Client: The target is the type II toxin-antitoxin system HicA family toxin from Gelria sp. Kuro-4.

Target sequence: MPPRFRDLKRYLETHGWVLVRNTDHFYYQKVLADGTVLRTRVSHALHKEIPPGQWQAILKYQLKVTEAEFWHGPAVD

Starting minibinder: QAKKENTLKGRINALIKRLDSFQDLVLSLAAAGADDRIVESLNSQYQQGARVLLRLERARRALRAAGLDDDADDDDDEDQ

A model of the two together, with the target as the first chain:
Amino acid sequence: MPPRFRDLKRYLETHGWVLVRNTDHFYYQKVLADGTVLRTRVSHALHKEIPPGQWQAILKYQLKVTEAEFWHGPAVD
Amino acid sequence: QAKKENTLKGRINALIKRLDSFQDLVLSLAAAGADDRIVESLNSQYQQGARVLLRLERARRALRAAGLDDDADDDDDEDQ
Repeated sequence: MPPRFRDLKRYLETHGWVLVRNTDHFYYQKVLADGTVLRTRVSHALHKEIPPGQWQAILKYQLKVTEAEFWHGPAVD
Repeated sequence: QAKKENTLKGRINALIKRLDSFQDLVLSLAAAGADDRIVESLNSQYQQGARVLLRLERARRALRAAGLDDDADDDDDEDQ
């Protein structure tokens, strides 16, 4: 079952992502040790479920973690 | 008076807006069921732009530390 946008936002804030803009969406960025820049965005409609296709794309292309790591990975900092 | 809108700060803000729009397009295509190879290729292009942005942000930070960037402490980065 895909998370809500609130779950994604909490994940980002507990896993080293930095809020870089809050306009039409919340925009987060994470810079990896090798210089890779990951960016993702979160809808302001925090209560809505993320559409399943969108969620899979976010995991695969933007967060670059498995769903297990999203739900159960250790928090950073 | 540095040409504020032609400054490195201004160019970085414009790039940020374009990258955000491109990322939204890539995500929308993936959500609509576009071919994974196409989505991966477009996402790779997005990642290249994000690396350019990071380098520009680092360059601006260095110029600020050297006292060469006018108006670097404005809040306009946070308003974008």

Consultant: Every structure and binding outcome discussed here is a computational prediction rather than a measurement.

Client: What happens on changing the binder's alanine 50 to glutamine?

Consultant: Ala50, on helix 3, rests against target Val37. The substitution is predicted to be deleterious, so the starting sequence remains the working design. No reliable binding pose emerges; perhaps the longer, polar side chain fits poorly beside valine.

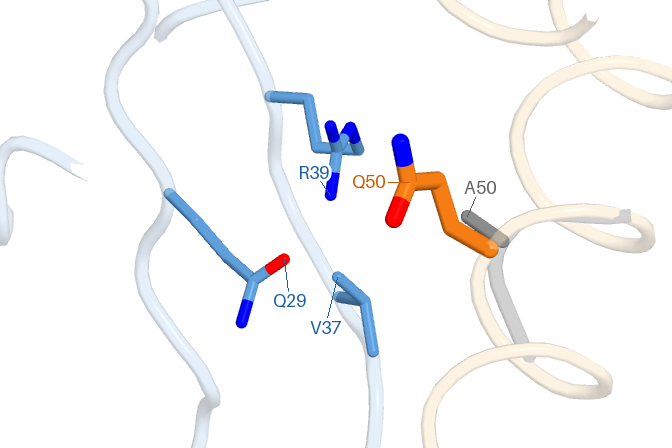
Alanine 50 to glutamine, overlaid on the earlier pose, with the old side chain gray, the new one orange, and target Gln29, Val37 and Arg39 blue. Here and below, any dashes link polar atoms that lie close in one sampled model; the discussion ignores those that don't recur across predictions.

Client: What about aspartate 20 to lysine with valine 39 to isoleucine?

Consultant: Asp20, on helix 2, forms salt bridges with target Arg21 and Arg39 and touches Tyr27. Val39, on helix 3, meets target Tyr61. Predicted affinity decreases, and the binder cannot be placed with confidence. Lysine may repel the arginines, though the two substitutions are not separated.

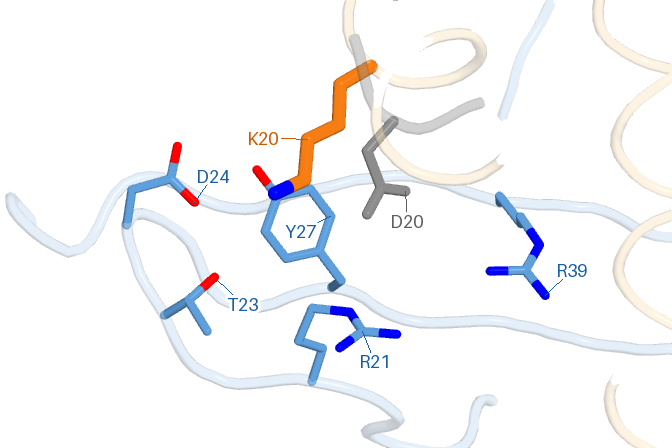
Aspartate 20 to lysine, with target Arg21, Tyr27 and Arg39.

Client: And tyrosine 46 to tryptophan?

Consultant: Tyr46, on helix 3, lies against target Arg39 and hydrogen-bonds to it. The change is predicted to be neutral and is not kept. Tryptophan retains the packing without that bond, while binder Gln47 gains a bond to the backbone of target Val37, possibly compensating.

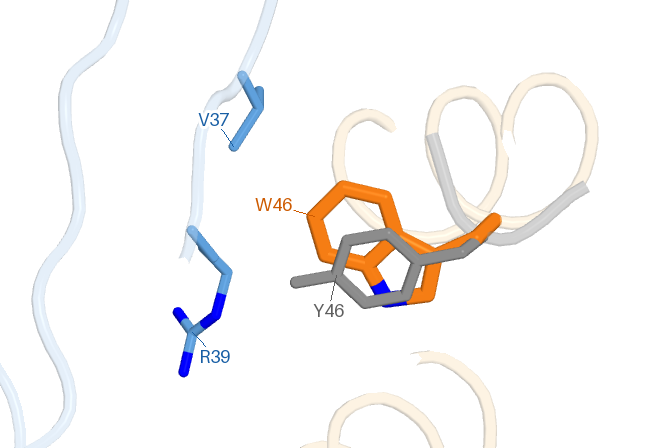
Tyrosine 46 to tryptophan, with target Val37 and Arg39.

Client: How does aspartate 24 to glutamine fare with valine 39 to phenylalanine?

Consultant: Binder Asp24 makes a salt bridge with target Arg41, and Val39 contacts target Tyr61. This design lowers predicted affinity and has no dependable pose. Either the lost charge or the added bulk could be responsible.

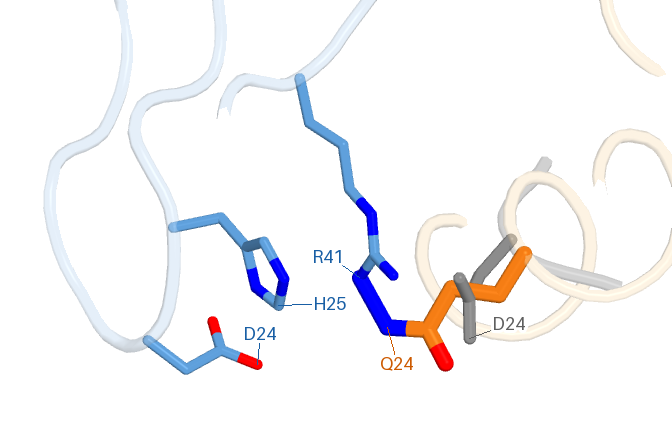
Binder aspartate 24 to glutamine, with target Asp24, His25 and Arg41.

Client: What about isoleucine 16 to tryptophan with tyrosine 46 to histidine?

Consultant: Ile16, on helix 2, touches target Arg21, while Tyr46 bonds to target Arg39. Predicted affinity increases greatly, and this becomes the working design. Trp16 spans target Arg21, Tyr27 and Arg39, and His46 preserves tyrosine's contacts. Binder Asn13 gains a hydrogen bond to target Arg21, and Asp20 trades its salt bridges for one with target Arg41 and a hydrogen bond to Tyr27. A broad aromatic ring plausibly suits these flat arginine and tyrosine groups, but neither substitution can take sole credit.

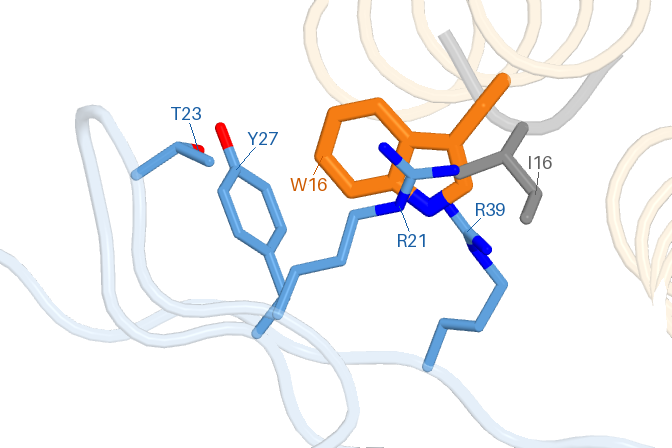
Isoleucine 16 to tryptophan, with target Arg21, Tyr27 and Arg39.

Client: What does glutamine 23 to tyrosine do?

Consultant: Gln23, on helix 2, sits against target Arg39 and hydrogen-bonds to its backbone. The substitution is predicted to be strongly deleterious. Tyrosine instead touches target Thr40, Arg41 and Gln62, and binder Asp20 ends up near the like-charged target Asp24. The new packing apparently cannot repay the lost bond in this pose.

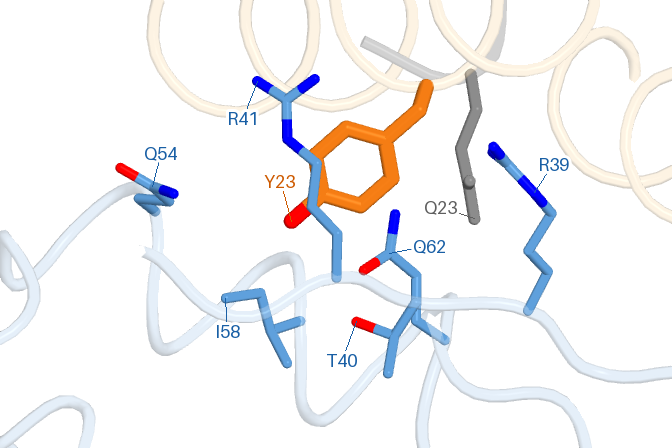
Glutamine 23 to tyrosine, with target Arg39, Thr40, Arg41 and Gln62.

Client: And alanine 50 to glutamine in this working design?

Consultant: Ala50 now contacts both Val37 and Arg39 of the target. Predicted affinity decreases sharply, again without a trustworthy pose. That suggests there is little room here for a long side chain.

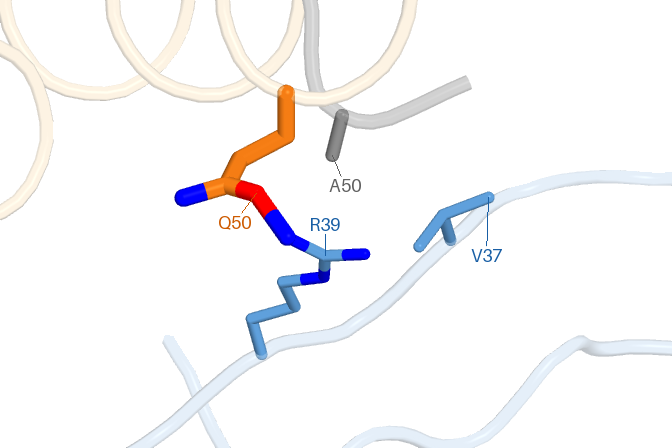
Alanine 50 to glutamine, with target Val37 and Arg39.

Client: What about glutamine 23 to asparagine with glutamate 57 to tryptophan?

Consultant: Gln23 bonds to the backbone of target Arg39, whereas Glu57, on helix 3, only grazes target Arg21. Together they are predicted to be highly deleterious substitutions. Asn23 touches target Arg41 and bonds to Gln62, Trp57 meets target Val20, and binder Asp20 again nears target Asp24. Asparagine may be too short for the original bond, although Trp57 could also contribute.

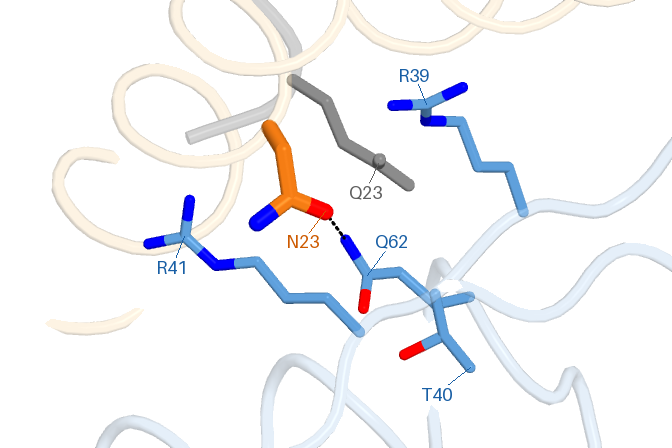
Glutamine 23 to asparagine, with target Arg39, Arg41 and Gln62.

Client: How about asparagine 43 to histidine?

Consultant: Asn43, on helix 3, leans on target Tyr61 and hydrogen-bonds to its backbone. Predicted affinity decreases. Histidine keeps both contacts, but binder Asp36 loses its bond to that tyrosine and Asp20 approaches target Asp24. The ring may disturb the surrounding fit.

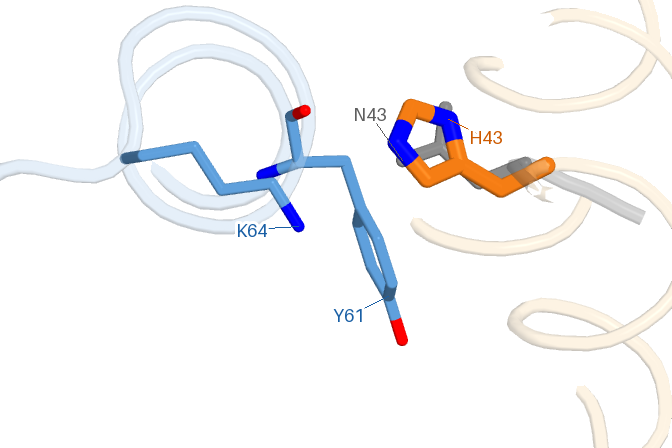
Asparagine 43 to histidine, with target Tyr61 and Lys64.

Client: And glutamine 47 to tyrosine?

Consultant: Gln47, on helix 3, only brushes target Thr36, Val37, Leu38, Tyr61 and Lys64. The result is a large decrease in predicted affinity. Tyrosine packs against target Val37 and Leu38 and bonds to the Tyr61 backbone. However, binder Asn13, Trp16 and Asp20 lose their links to target Arg21, Tyr27 and Arg41, respectively, with Asp20 returning to its original arginines. Bulk here seems to unsettle helix 2.

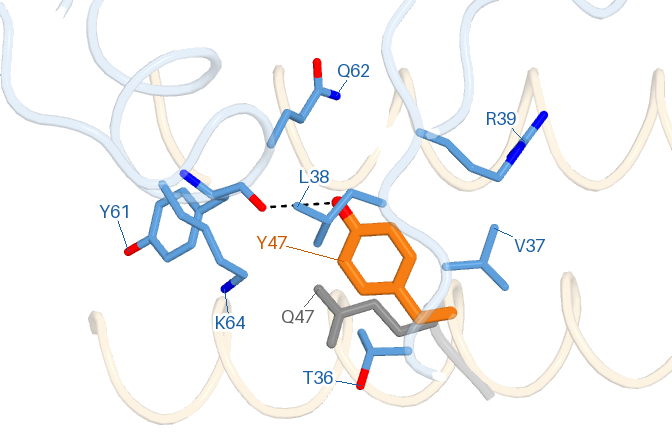
Glutamine 47 to tyrosine, with target Val37, Leu38 and Tyr61.

Client: What comes of leucine 27 to isoleucine?

Consultant: Leu27, on helix 2, nestles against target Gln54, Ala57 and Ile58. The swap is predicted to be deleterious. Isoleucine exchanges target Gln54 for Gln62, and binder Trp16 loses target Arg21 and Tyr27 while reaching Gln29. Branching nearer the backbone may alter how the helix sits.

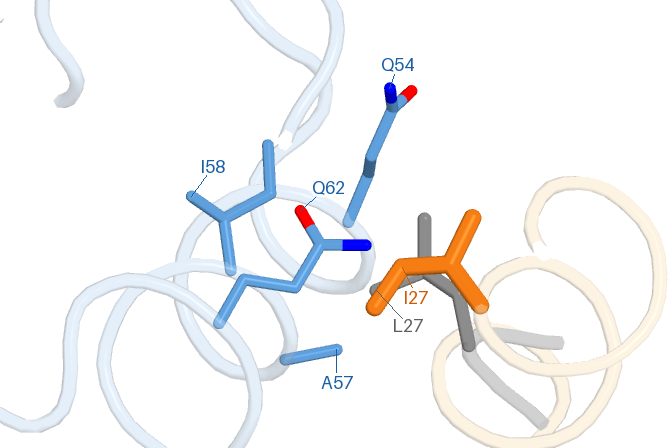
Leucine 27 to isoleucine, with target Gln54, Ala57, Ile58 and Gln62.

Client: What about histidine 46 to tryptophan?

Consultant: His46 touches and hydrogen-bonds to target Arg39. This substitution is predicted to be beneficial and enters the working design. The pose shifts, with Trp46 contacting target Tyr27, Arg39, Thr40, Arg41 and Gln62. Binder Lys17 gains a salt bridge to target Asp24, and Asp20, though near that same negative charge, bonds to target His25. Binder Gln23 releases target Arg39, so that bond appears dispensable in this arrangement. Tryptophan's earlier neutral result comes against tyrosine and without Trp16, so its value probably depends on context.

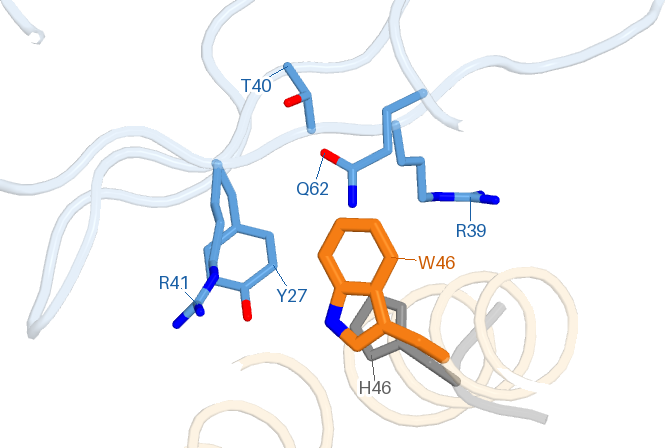
Histidine 46 to tryptophan, with the old binder overlaid on the new pose beside target Tyr27, Arg39, Thr40, Arg41 and Gln62.

Client: And lysine 17 to arginine with alanine 30 to threonine?

Consultant: Both sit on helix 2, where Lys17 pairs with target Asp24 and Ala30 scarcely reaches target Ala57 and Tyr61. Predicted affinity decreases steeply. Arg17 finds no stable partner, Thr30 presses on target Ala57, and binder Ala31 loses target Gly53. The missing salt bridge, crowding by threonine, or both could explain it.

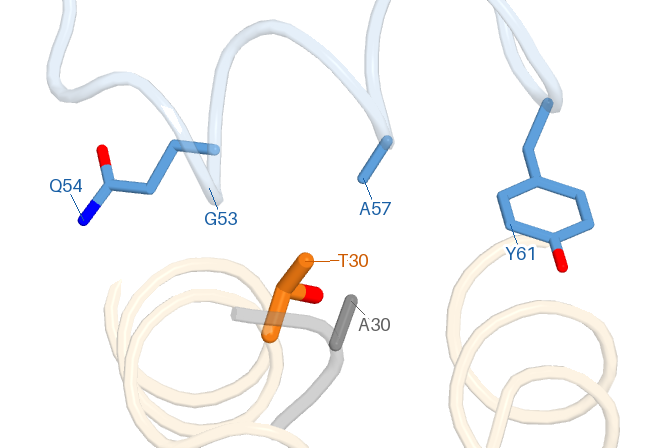
Alanine 30 to threonine, with target Gly53, Ala57 and Tyr61.

Client: What does tryptophan 46 to phenylalanine do?

Consultant: Trp46 reaches across target Tyr27, Arg39, Thr40, Arg41 and Gln62. Replacing it is predicted to be strongly deleterious. Phenylalanine holds only Arg39, and the pose shifts, restoring binder Gln23's backbone bond but breaking the links to target Asp24 and His25. The larger double ring probably supports the working design's pose.

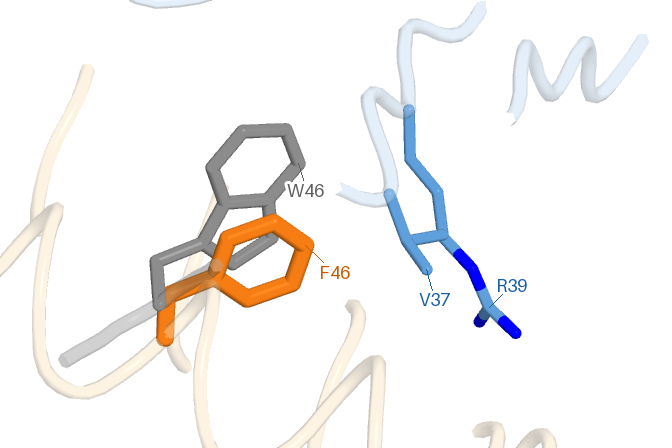
Tryptophan 46 to phenylalanine, with the old binder overlaid on the new pose beside target Val37 and Arg39.

Client: How about leucine 19 to isoleucine?

Consultant: Binder Leu19, on helix 2, makes only glancing contact with target Tyr27. Predicted affinity is essentially unchanged, and leucine stays. Isoleucine is just as peripheral, which may explain this, although binder Trp46 gains a hydrogen bond to that tyrosine.

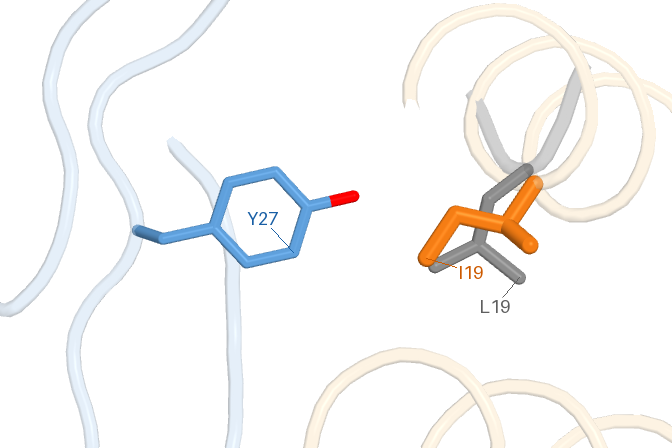
Leucine 19 to isoleucine, with target Tyr27.

Client: And alanine 50 to threonine?

Consultant: In the current pose, Ala50 just skims target Arg39. The substitution is predicted to be neutral and is not adopted. Threonine packs against that arginine and binder Leu54 reaches target Arg21, but binder Trp46 and Arg51 lose some packing. Gains and losses may cancel.

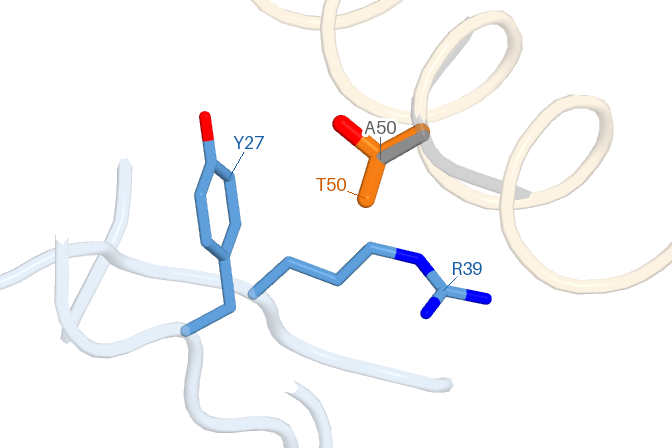
Alanine 50 to threonine, with target Tyr27 and Arg39.

Client: What about glutamine 47 to serine?

Consultant: Gln47 now lies against target Arg39. Predicted affinity increases, and Ser47 joins the working design. It makes both side-chain and backbone hydrogen bonds with that arginine. A small hydroxyl side chain likely offers a polar partner without the disruptive bulk of tyrosine.

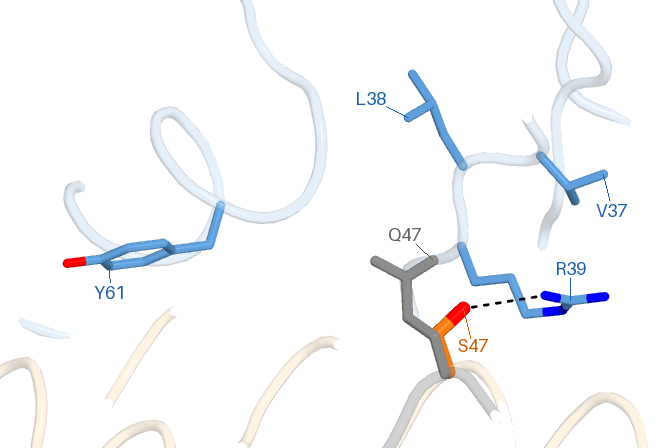
Glutamine 47 to serine, with target Val37, Leu38, Arg39 and Tyr61.

Client: How does asparagine 43 to phenylalanine fare?

Consultant: Asn43 touches target Tyr61 and hydrogen-bonds to its backbone and to target Gln62. This design is predicted to be deleterious. Phenylalanine contacts both residues but bonds to neither, which probably outweighs a new bond from binder Gln23 to target Arg41.

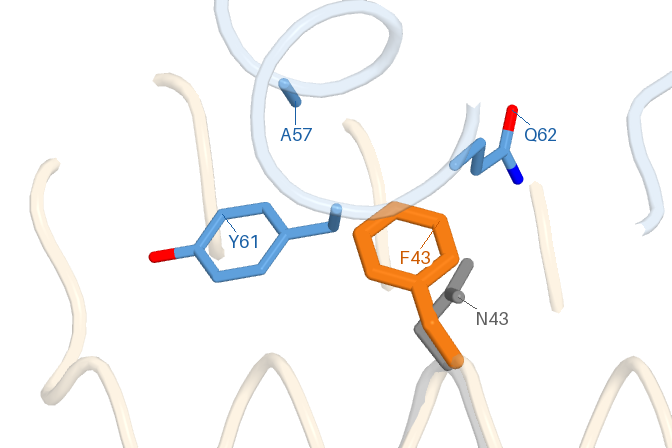
Asparagine 43 to phenylalanine, with target Tyr61 and Gln62.

Client: And lysine 17 to arginine with glutamate 78 to leucine?

Consultant: Lys17 forms its salt bridge with target Asp24, and Glu78, in the binder's tail, touches target Asn22. The pair is predicted to be neutral and is not kept. Arg17 hardly reaches Asp24, while Leu78 meets target Leu19. This hints that Thr30 causes the earlier loss with Arg17, unless Leu78 masks a cost here.

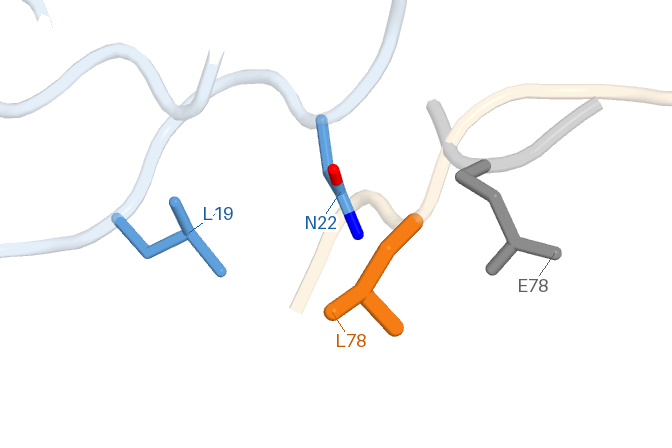
Glutamate 78 to leucine, with target Leu19 and Asn22.

Client: Which design is best overall?

Consultant: It carries isoleucine 16 to tryptophan, tyrosine 46 to tryptophan by way of histidine, and glutamine 47 to serine. Its predicted affinity is far above that of the start, and its interface is modelled with confidence.

Final sequence: QAKKENTLKGRINALWKRLDSFQDLVLSLAAAGADDRIVESLNSQWSQGARVLLRLERARRALRAAGLDDDADDDDDEDQ

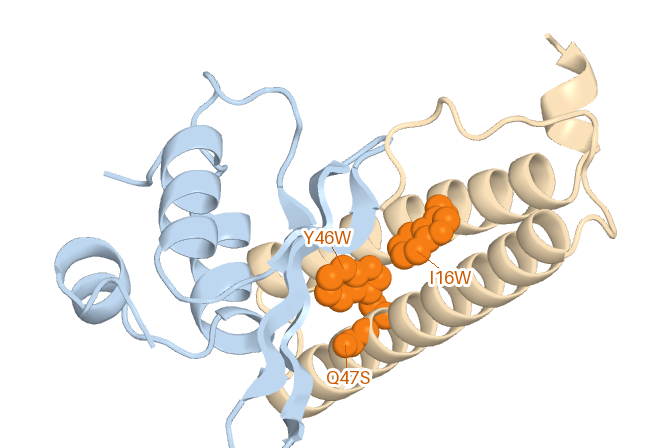
The final complex, with the target pale blue, the binder pale orange and side chains that differ from the start as orange spheres.

Client: What does this target want from a binder?

Consultant: The predictions favor large aromatic rings against its arginine-rich strands: Trp16 on target Arg21 and Tyr27, and Trp46 across target Tyr27, Arg39, Thr40 and Arg41. Polar partners surround them, with binder Asp20 and Asp24 pairing with target Arg41 and a small Ser47 bonding to target Arg39. Along the target's helix, they favor Leu27 against Gln54 and a compact, hydrogen-bonding Asn43 at Tyr61 and Gln62, with binder Asp36, Val39 and Glu40 also around that tyrosine.

On the binder, they disfavor rings at 43, tyrosine at 23 or 47, glutamine at 50, isoleucine at 27 and shrinking Trp46 to phenylalanine. Removing the negative charge at 20 or 24, or enlarging Ala30 or Val39, also looks risky, though that evidence comes only from paired substitutions.